The target is the DUF1659 domain-containing protein from Dialister.

Target sequence: MAVKKEAYDVKVQIRFENGTNSYGKTAVKTMSLGQIKLGATDQELLDAGTALAGLSSMPLAGIRRIDTGDLVEG

The starting binder is a nanobody, numbered here straight along the chain rather than by an antibody scheme: EVQLQASGGGLVQAGGSLRLSCAASGRTSDSFVTAWFRQAPGKEREFVTAIFFSIGLISYTDSVKGRFTISRDNAKNTVYLEMNSLKPEDTAVYYCATARASLVKRVLDTAQFDYWGQGTQVTVSS

Computed backbone of the complex, before any changes:
């Protein structure tokens, strides 16, 4: 029996550099975008997130994909 | 070889609604992003909203969030902009533009959009 993830949500976070935190590391601010099609590829999300990062003057720290799903037996 | 036809503009009173259409002819695909821009008299063209077809991702400029809704009718190859709670500040010529999403590195950069519709005038009276 194989265990599989049944995905039901995808979110993308556009992460921006936002100064320095109390540990001396770069603090991060995020813009979260939901309602993304489950079949979206990592490349498509990176491209779109990068294109949208330009709406902010803050330096881009990165693009993060978040998948949410249930674990089930096949 | 994509041609875009923007329509649906008009004169409305403040608080009113309009729906703009951007109909595409020629071959488009889910790899495209379509955006609406607007240009008020004496101002530079500004980004309003975009939809990335392949992933369904949508973004709005802050001044229109909650009032405007972008959507796509894939069967008609048409993108819509539903504009509600219109303000005099929304008065502008509205343009739709499209390009392959992989070629758009910044949505604010109008030069990265390969295909543009003719503008449609939206006038909001106080």
């Amino acid at each position: 029996m194989a265990v599989k993830k049944e995905a039901y949500d995808v979110k993308v976070q556009i992460r921006f550099e936002n100064g320095t935190n109390s540990y001396g590391k770069t603090a991060v601010k995020t813009m979260s975008l939901g309602q993304i099609k489950l079949g979206a590829t990592d490349q498509e999300l990176l491209d779109a997130g990068t294109a949208l990062a330009g709406l902010s003057s803050m330096p881009l720290a990165g693009i993060r994909r978040i998948d949410t799903g249930d674990l089930v037996e096949g | 070889e994509v041609q875009l036809q923007a329509s649906g503009g008009g004169l409305v009173q403040a608080g009113g609604s309009l729906r703009l259409s951007c109909a595409a002819s020629g071959r488009t695909s889910d790899s495209f992003v379509t955006a609406w821009f607007r240009q008020a008299p004496g101002k530079e063209r500004e980004f309003v909203t975009a939809i990335f077809f392949s992933i369904g991702l949508i973004s709005y400029t802050d001044s229109v969030k909650g009032r405007f809704t972008i959507s796509r009718d894939n069967a008609k190859n048409t993108v819509y902009l539903e504009m509600n709670s219109l303000k005099p500040e929304d008065t502008a010529v509205y343009y739709c533009a499209t390009a392959r999403a992989s070629l758009v590195k910044r949505v604010l950069d109008t030069a990265q959009f390969d295909y543009w519709g003719q503008g449609t005038q939206v006038t909001v009276s106080s």

Structures and binding outcomes alike are computed estimates, and nothing here has been tested at the bench.

The first mutant changes phenylalanine 53 to glutamate, in CDR2. Predicted binding after this replacement is about the same, so the starting design remains the current lead. Phe53 makes a hydrogen bond to the target's Lys37 through its backbone, and Glu53 keeps it. That probably explains the tie: the contact doesn't depend on which side chain sits there.

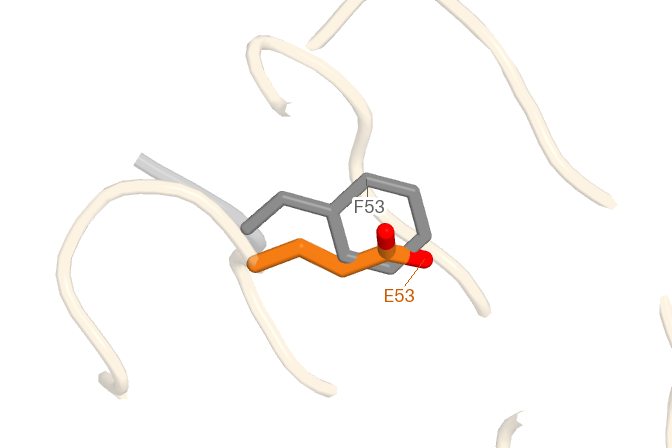
Phenylalanine 53 to glutamate, with the old side chain in gray and the new one in orange; no target residue (these are blue) is close enough to be drawn. Throughout, dashed lines are the polar contacts of just the one model drawn; only those that persist from model to model count as bonds in the text.

Now CDR3, with arginine 106 to lysine. Under this replacement, the interface with the target is expected to become neither clearly stronger nor clearly weaker, and the lead stays put. The Arg106 side chain hydrogen-bonds to the backbone of the target's Gly54. Lys106 keeps the positive charge but loses that bond, making only slight contact with the target's Ala51. The arginine's hydrogen bond seems to be worth little in this model.

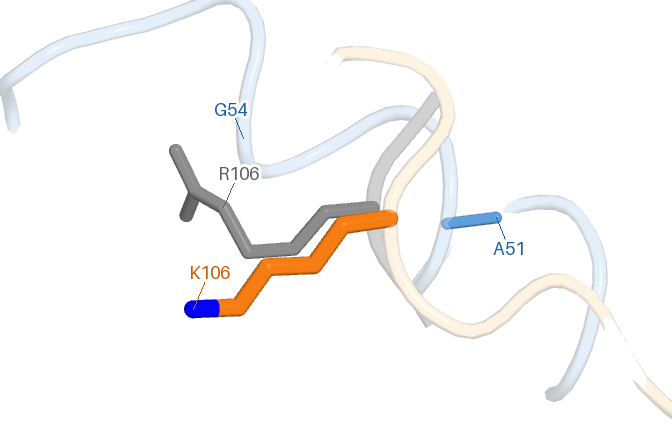
Arginine 106 to lysine, with Ala51 and Gly54 of the target.

Back in CDR2, the next mutant takes phenylalanine 52 to leucine. If the binder is given this replacement, it will likely bind the target much worse, so it isn't carried forward. In the lead, Phe52 lies against the target's Ala48, Ala51 and Leu52, a small greasy patch. The model can't settle on a reliable placement for the leucine version, so there are no new contacts to compare. One plausible reading is that leucine, though also greasy, is too small to replace the broad aromatic ring.

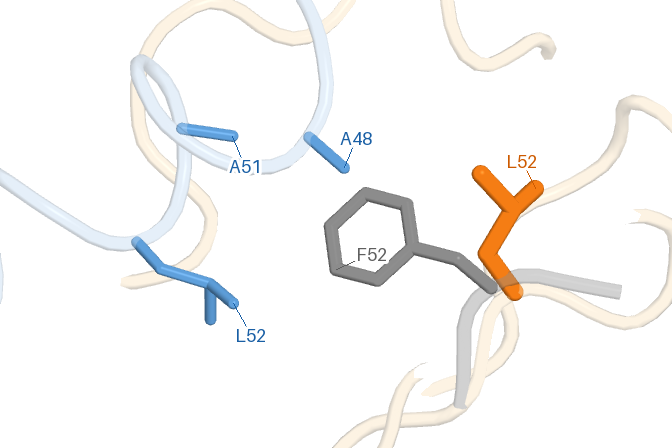
Phenylalanine 52 to leucine, the variant laid onto the earlier design's pose, with Ala48, Ala51 and Leu52 of the target.

This mutant has two replacements: serine 59 to leucine in CDR2 and leucine 108 to isoleucine in CDR3. The interface they give is likely much worse than that of the current lead, which stays. Before the change, Ser59 touches the target's Leu52, and Leu108 packs against the target's Gly54 and Leu55. Afterward the binder has no dependable predicted placement, so the contacts can't explain the drop, and nothing here says which replacement is to blame.

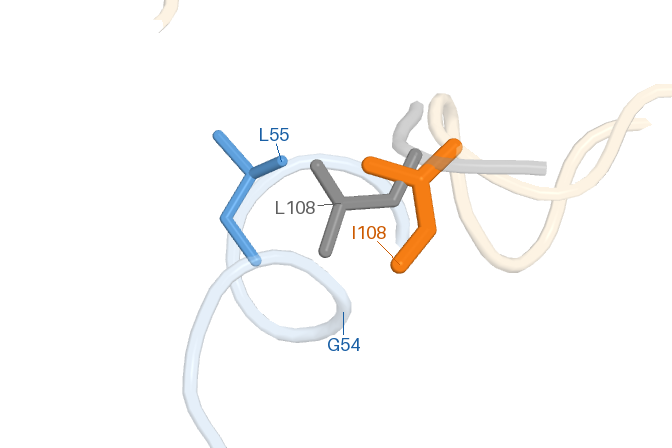
Leucine 108 to isoleucine, with Gly54 and Leu55 of the target.

Another pair: serine 54 to alanine in CDR2 and valine 107 to serine in CDR3. As a variant of the current lead, this one is predicted to be a much weaker binder, and it is dropped. Ser54 hydrogen-bonds to the target's Glu44, which alanine's side chain cannot do. Val107 shares a backbone-to-backbone hydrogen bond with the target's Ala51 and packs on Ala51, Leu52 and Leu55; Ser107 loses that bond and only brushes Thr50, Ala51 and Gly54. The binder's Phe32 picks up contacts with the target's Glu44, Asp47 and Ala48, evidently not enough to compensate. Both losses are plausible causes, but the pair doesn't separate them.

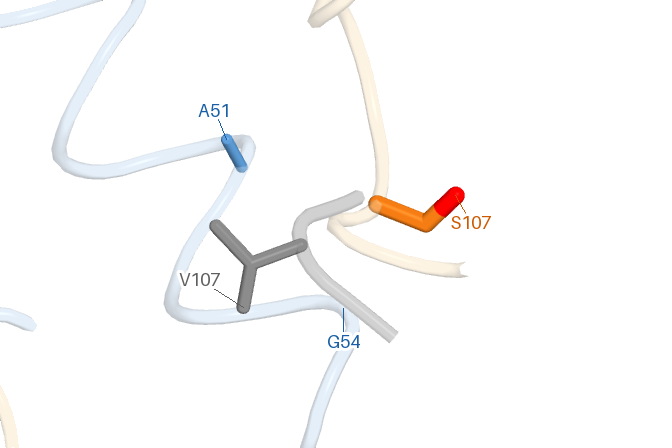
Valine 107 to serine, the old binder laid onto the new pose, with Ala51 and Gly54 of the target.

Next come phenylalanine 52 to isoleucine in CDR2 and valine 104 to isoleucine in CDR3. Together they probably impair binding badly, and the lead doesn't change. Phe52 has its packing on the target's Ala48, Ala51 and Leu52 to lose, while Val104 makes only light contact with Asp47 and Ala51. Again the model offers no trustworthy placement for the mutant. Losing the aromatic ring at 52 is a reasonable suspect, but the pair doesn't prove it.

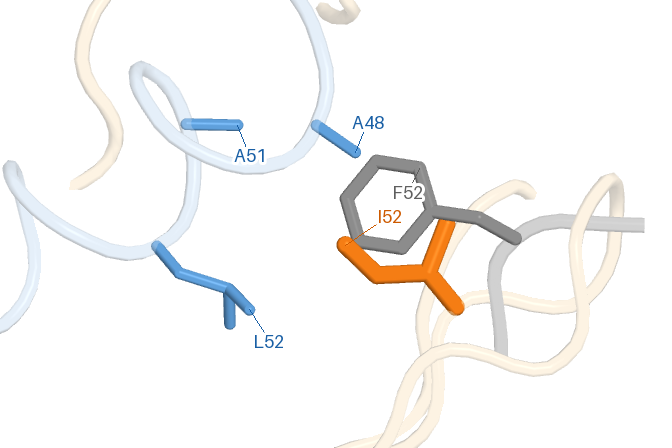
Phenylalanine 52 to isoleucine, with Ala48, Ala51 and Leu52 of the target.

Still in CDR2, the next mutant turns glycine 56 into glutamate. Predicted binding after this replacement is stronger, and Glu56 becomes part of the current lead. Gly56 has no side chain and only skims the target's Gln35 and Lys37. Glu56 packs against Lys37, although Phe53 gives up its backbone hydrogen bond to that same lysine. The likely gain is simply a polar side chain lying against Lys37 where there was none.

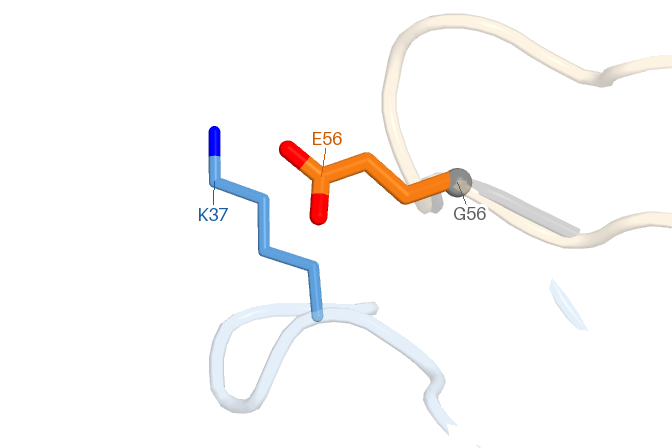
Glycine 56 to glutamate, with Lys37 of the target.

Two CDR3 positions change together here: arginine 106 to aspartate and leucine 108 to glycine. Under these replacements, the interface with the target is predicted to become stronger, and both are kept in the lead. By this stage Arg106 merely grazes the target's Ala51, while Leu108 packs on Gly54 and Leu55. Asp106 now packs on Gly54, and Gly108 retains just a light touch on Leu55. So one contact is gained as another shrinks, which doesn't really account for the improvement, and the credit can't be split between the two.

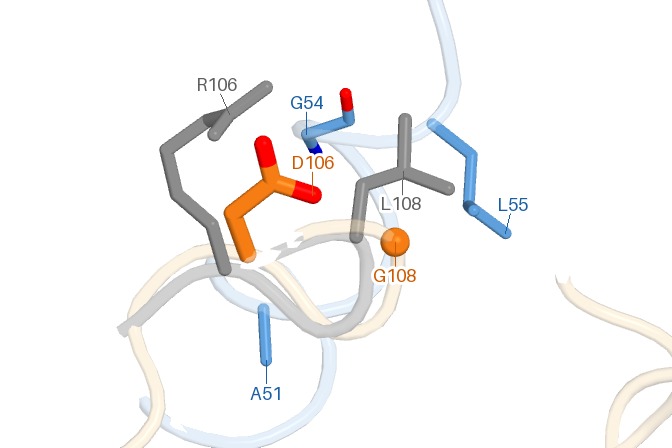
Arginine 106 to aspartate and leucine 108 to glycine, with Ala51, Gly54 and Leu55 of the target.

In CDR2 again, leucine 57 becomes isoleucine. If the binder is given this replacement, it will likely bind the target worse, so leucine stays. Both side chains are greasy and of equal size, and both pack on the target's Leu33 and Ile36. The contacts therefore don't explain the loss; the different branching may fit less well, but that is a guess.

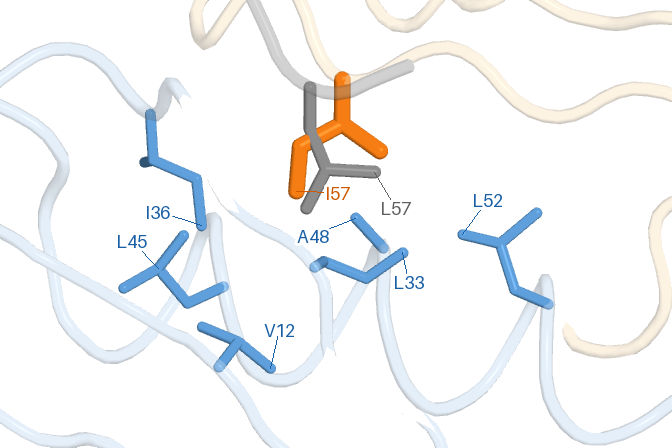
Leucine 57 to isoleucine, with Val12, Leu33, Ile36, Leu45, Ala48 and Leu52 of the target.

The next replacement is serine 59 to phenylalanine, at the far end of CDR2. The resulting interface is likely better than that of the current lead, so Phe59 is carried forward. Ser59 is small and polar and reaches only the target's Leu52. Phe59 covers Met31, Leu33, Leu52 and Leu55. A large greasy ring on four greasy residues should bury far more surface than a serine can, which is probably the source of the gain.

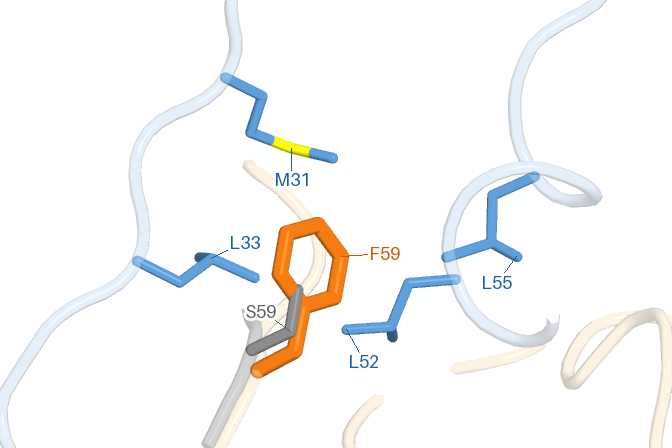
Serine 59 to phenylalanine, with Met31, Leu33, Leu52 and Leu55 of the target.

This mutant combines phenylalanine 52 to tryptophan with leucine 57 to glutamine, both in CDR2. As a variant of the current lead, it is predicted to be a weaker binder, and neither change is kept. Trp52 holds on to the target's Ala48 and Leu52 but loses Ala51. Gln57 keeps Leu33 and loses Ile36, and the neighboring Phe59 also loses Leu33. A polar glutamine suits this greasy patch poorly, which may contribute, though the tryptophan's share is unknown.

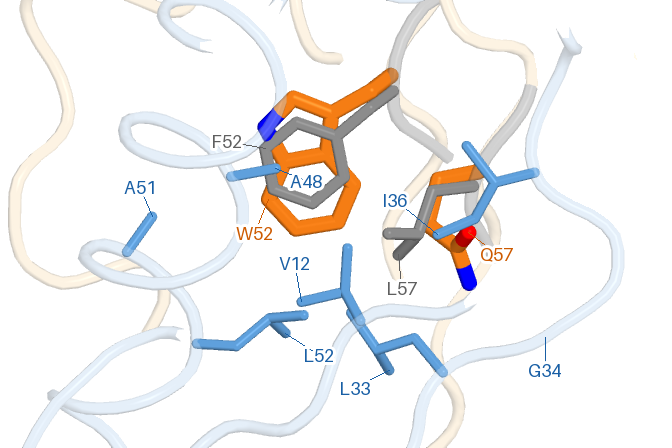
Leucine 57 to glutamine and phenylalanine 52 to tryptophan, with Val12, Leu33, Gly34, Ile36, Ala48, Ala51 and Leu52 of the target.

Now position 59 again, with phenylalanine 59 to valine. It probably impairs binding, and the lead keeps its phenylalanine. Where Phe59 covers the target's Met31, Leu33, Leu52 and Leu55, Val59 packs on Leu52 alone. Valine is greasy too, so the likely problem is size: it is too small to cover the patch.

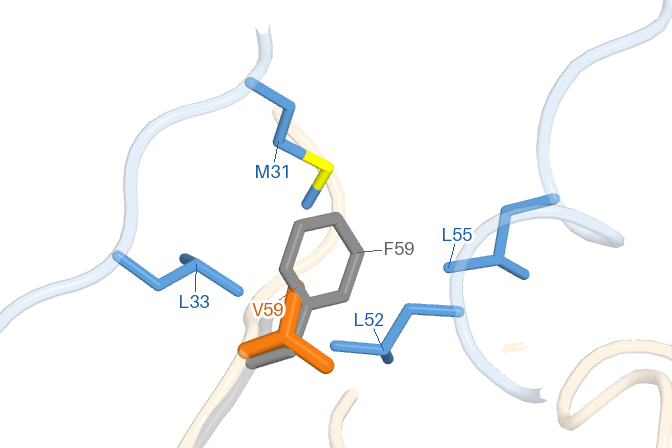
Phenylalanine 59 to valine, with Met31, Leu33, Leu52 and Leu55 of the target.

In CDR3, lysine 105 becomes tryptophan. Predicted binding after this replacement is weaker, so the lysine stays. Lys105 lightly touches the target's Thr50, Ala51 and Gly54, and Trp105 touches the same three just as lightly. The contacts give no reason for the drop; swapping a charged, flexible chain for a bulky aromatic one may simply not suit this spot.

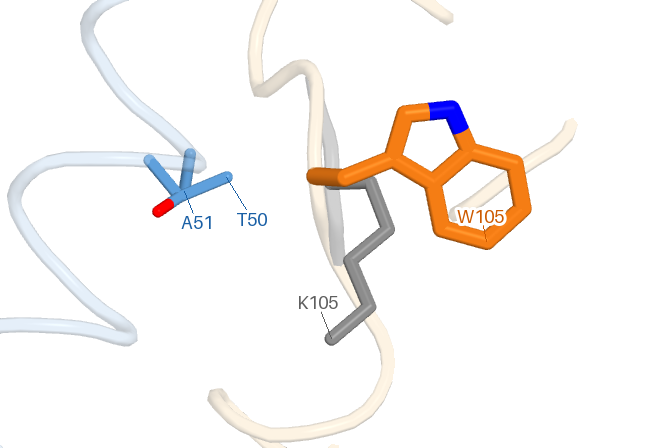
Lysine 105 to tryptophan, with Thr50 and Ala51 of the target.

Here aspartate 30 in CDR1 goes to serine along with phenylalanine 59 to serine in CDR2. Under these replacements, the interface with the target is predicted to become weaker, and the lead is unchanged. Position 30 has no steady contact with the target before or after. Ser59 keeps Leu52 but gives up Met31, Leu33 and Leu55, so the lost greasy cover at 59 is the likelier cause, though the two changes aren't tested apart.

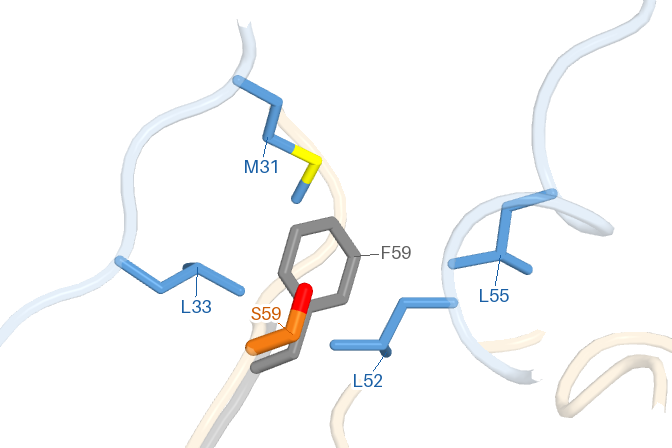
Phenylalanine 59 to serine, with Met31, Leu33, Leu52 and Leu55 of the target.

An earlier pair returns on the improved background: phenylalanine 52 to isoleucine and valine 104 to isoleucine. If the binder is given both, it will likely bind the target much worse, and it is rejected again. This time the model does place the mutant. Ile52 keeps the target's Ala48 but loses Ala51 and Leu52, and Ser54 loses its hydrogen bond to Glu44. Ile104 gains packing on Ala51, which doesn't make up for it. The shrunken contact at 52 fits the idea that this site needs an aromatic ring.

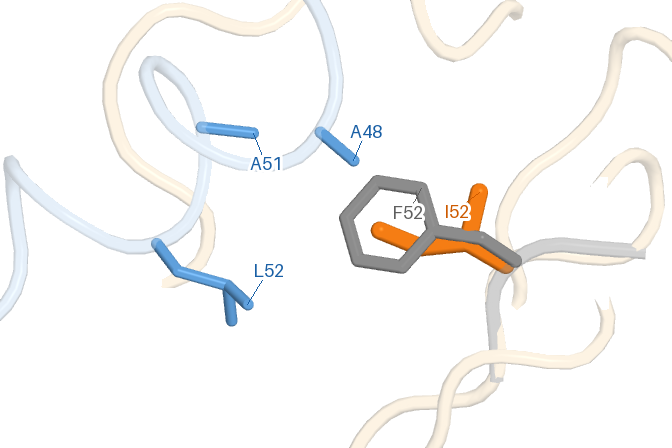
Phenylalanine 52 to isoleucine, with Ala48, Ala51 and Leu52 of the target.

Position 56 comes up again, as glutamate 56 to serine. The interface is likely about equal to that of the current lead, which keeps its glutamate. Ser56 still packs on the target's Lys37, as Glu56 does. The negative charge therefore looks unnecessary; a small polar side chain appears to do the job.

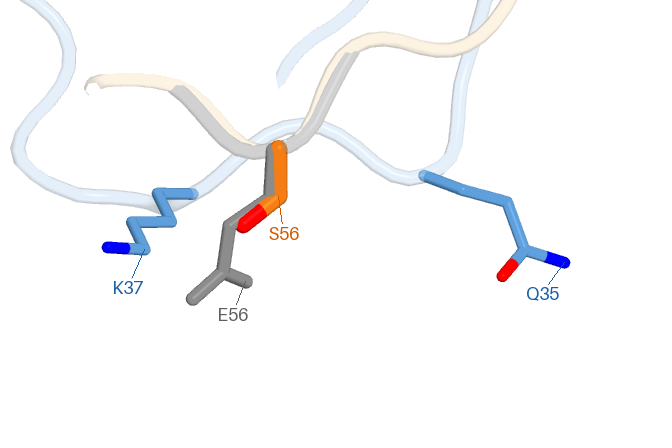
Glutamate 56 to serine, with Gln35 and Lys37 of the target.

In CDR3, lysine 105 is changed to arginine. As a variant of the current lead, this is predicted to be an about equally effective binder, so the lead stands. Arg105 makes the same light contacts with the target's Thr50, Ala51 and Gly54, while Val104 gains packing on Ala51. Arginine preserves the positive charge and the long, flexible shape, which fits with so little changing.

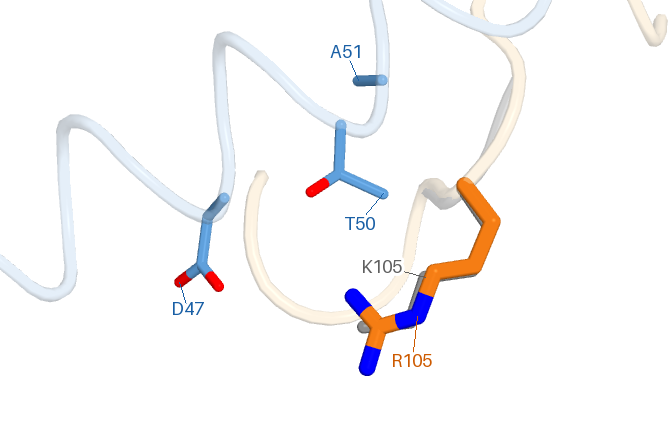
Lysine 105 to arginine, with Asp47, Thr50 and Ala51 of the target.

The best design overall carries Glu56, Phe59, Asp106 and Gly108, and its predicted binding is far better than the starting nanobody's: EVQLQASGGGLVQAGGSLRLSCAASGRTSDSFVTAWFRQAPGKEREFVTAIFFSIELIFYTDSVKGRFTISRDNAKNTVYLEMNSLKPEDTAVYYCATARASLVKDVGDTAQFDYWGQGTQVTVSS

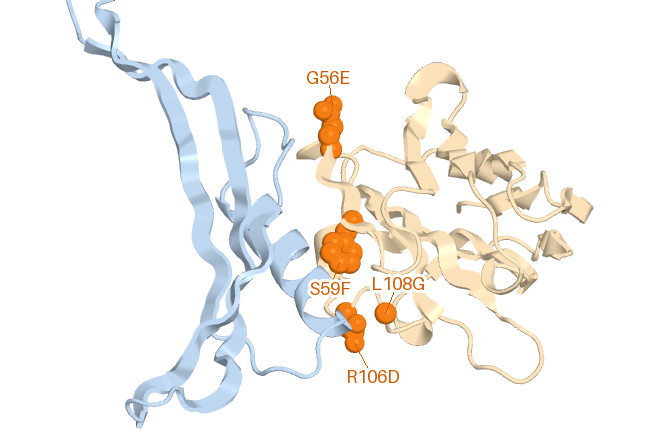
The whole final complex, with the target in pale blue, the binder in pale orange, and the side chains that differ from the start as orange spheres.

So what does this target want from a binder? The predictions favor a greasy CDR2 surface, with a polar rim, backed by CDR3. Keep phenylalanine at 52, against the target's Ala48, Ala51 and Leu52: leucine alone looks much worse, and isoleucine and tryptophan also lose, though only in pairs. Put phenylalanine at 59, over Met31, Leu33, Leu52 and Leu55, because valine falls short and serine leaves most of that patch bare. Keep leucine at 57; even isoleucine is predicted to cost something.

At 56, use a polar side chain that can rest on Lys37, either glutamate or serine, rather than glycine. At 105, stay with lysine or arginine and avoid tryptophan. Keeping Ser54 and Val107 is sensible, since losing both together looks very costly, but their separate shares are unknown. Aspartate at 106 with glycine at 108 is favored as a pair only. Position 53 tolerates glutamate, at least in the starting design, where its contact comes from the backbone.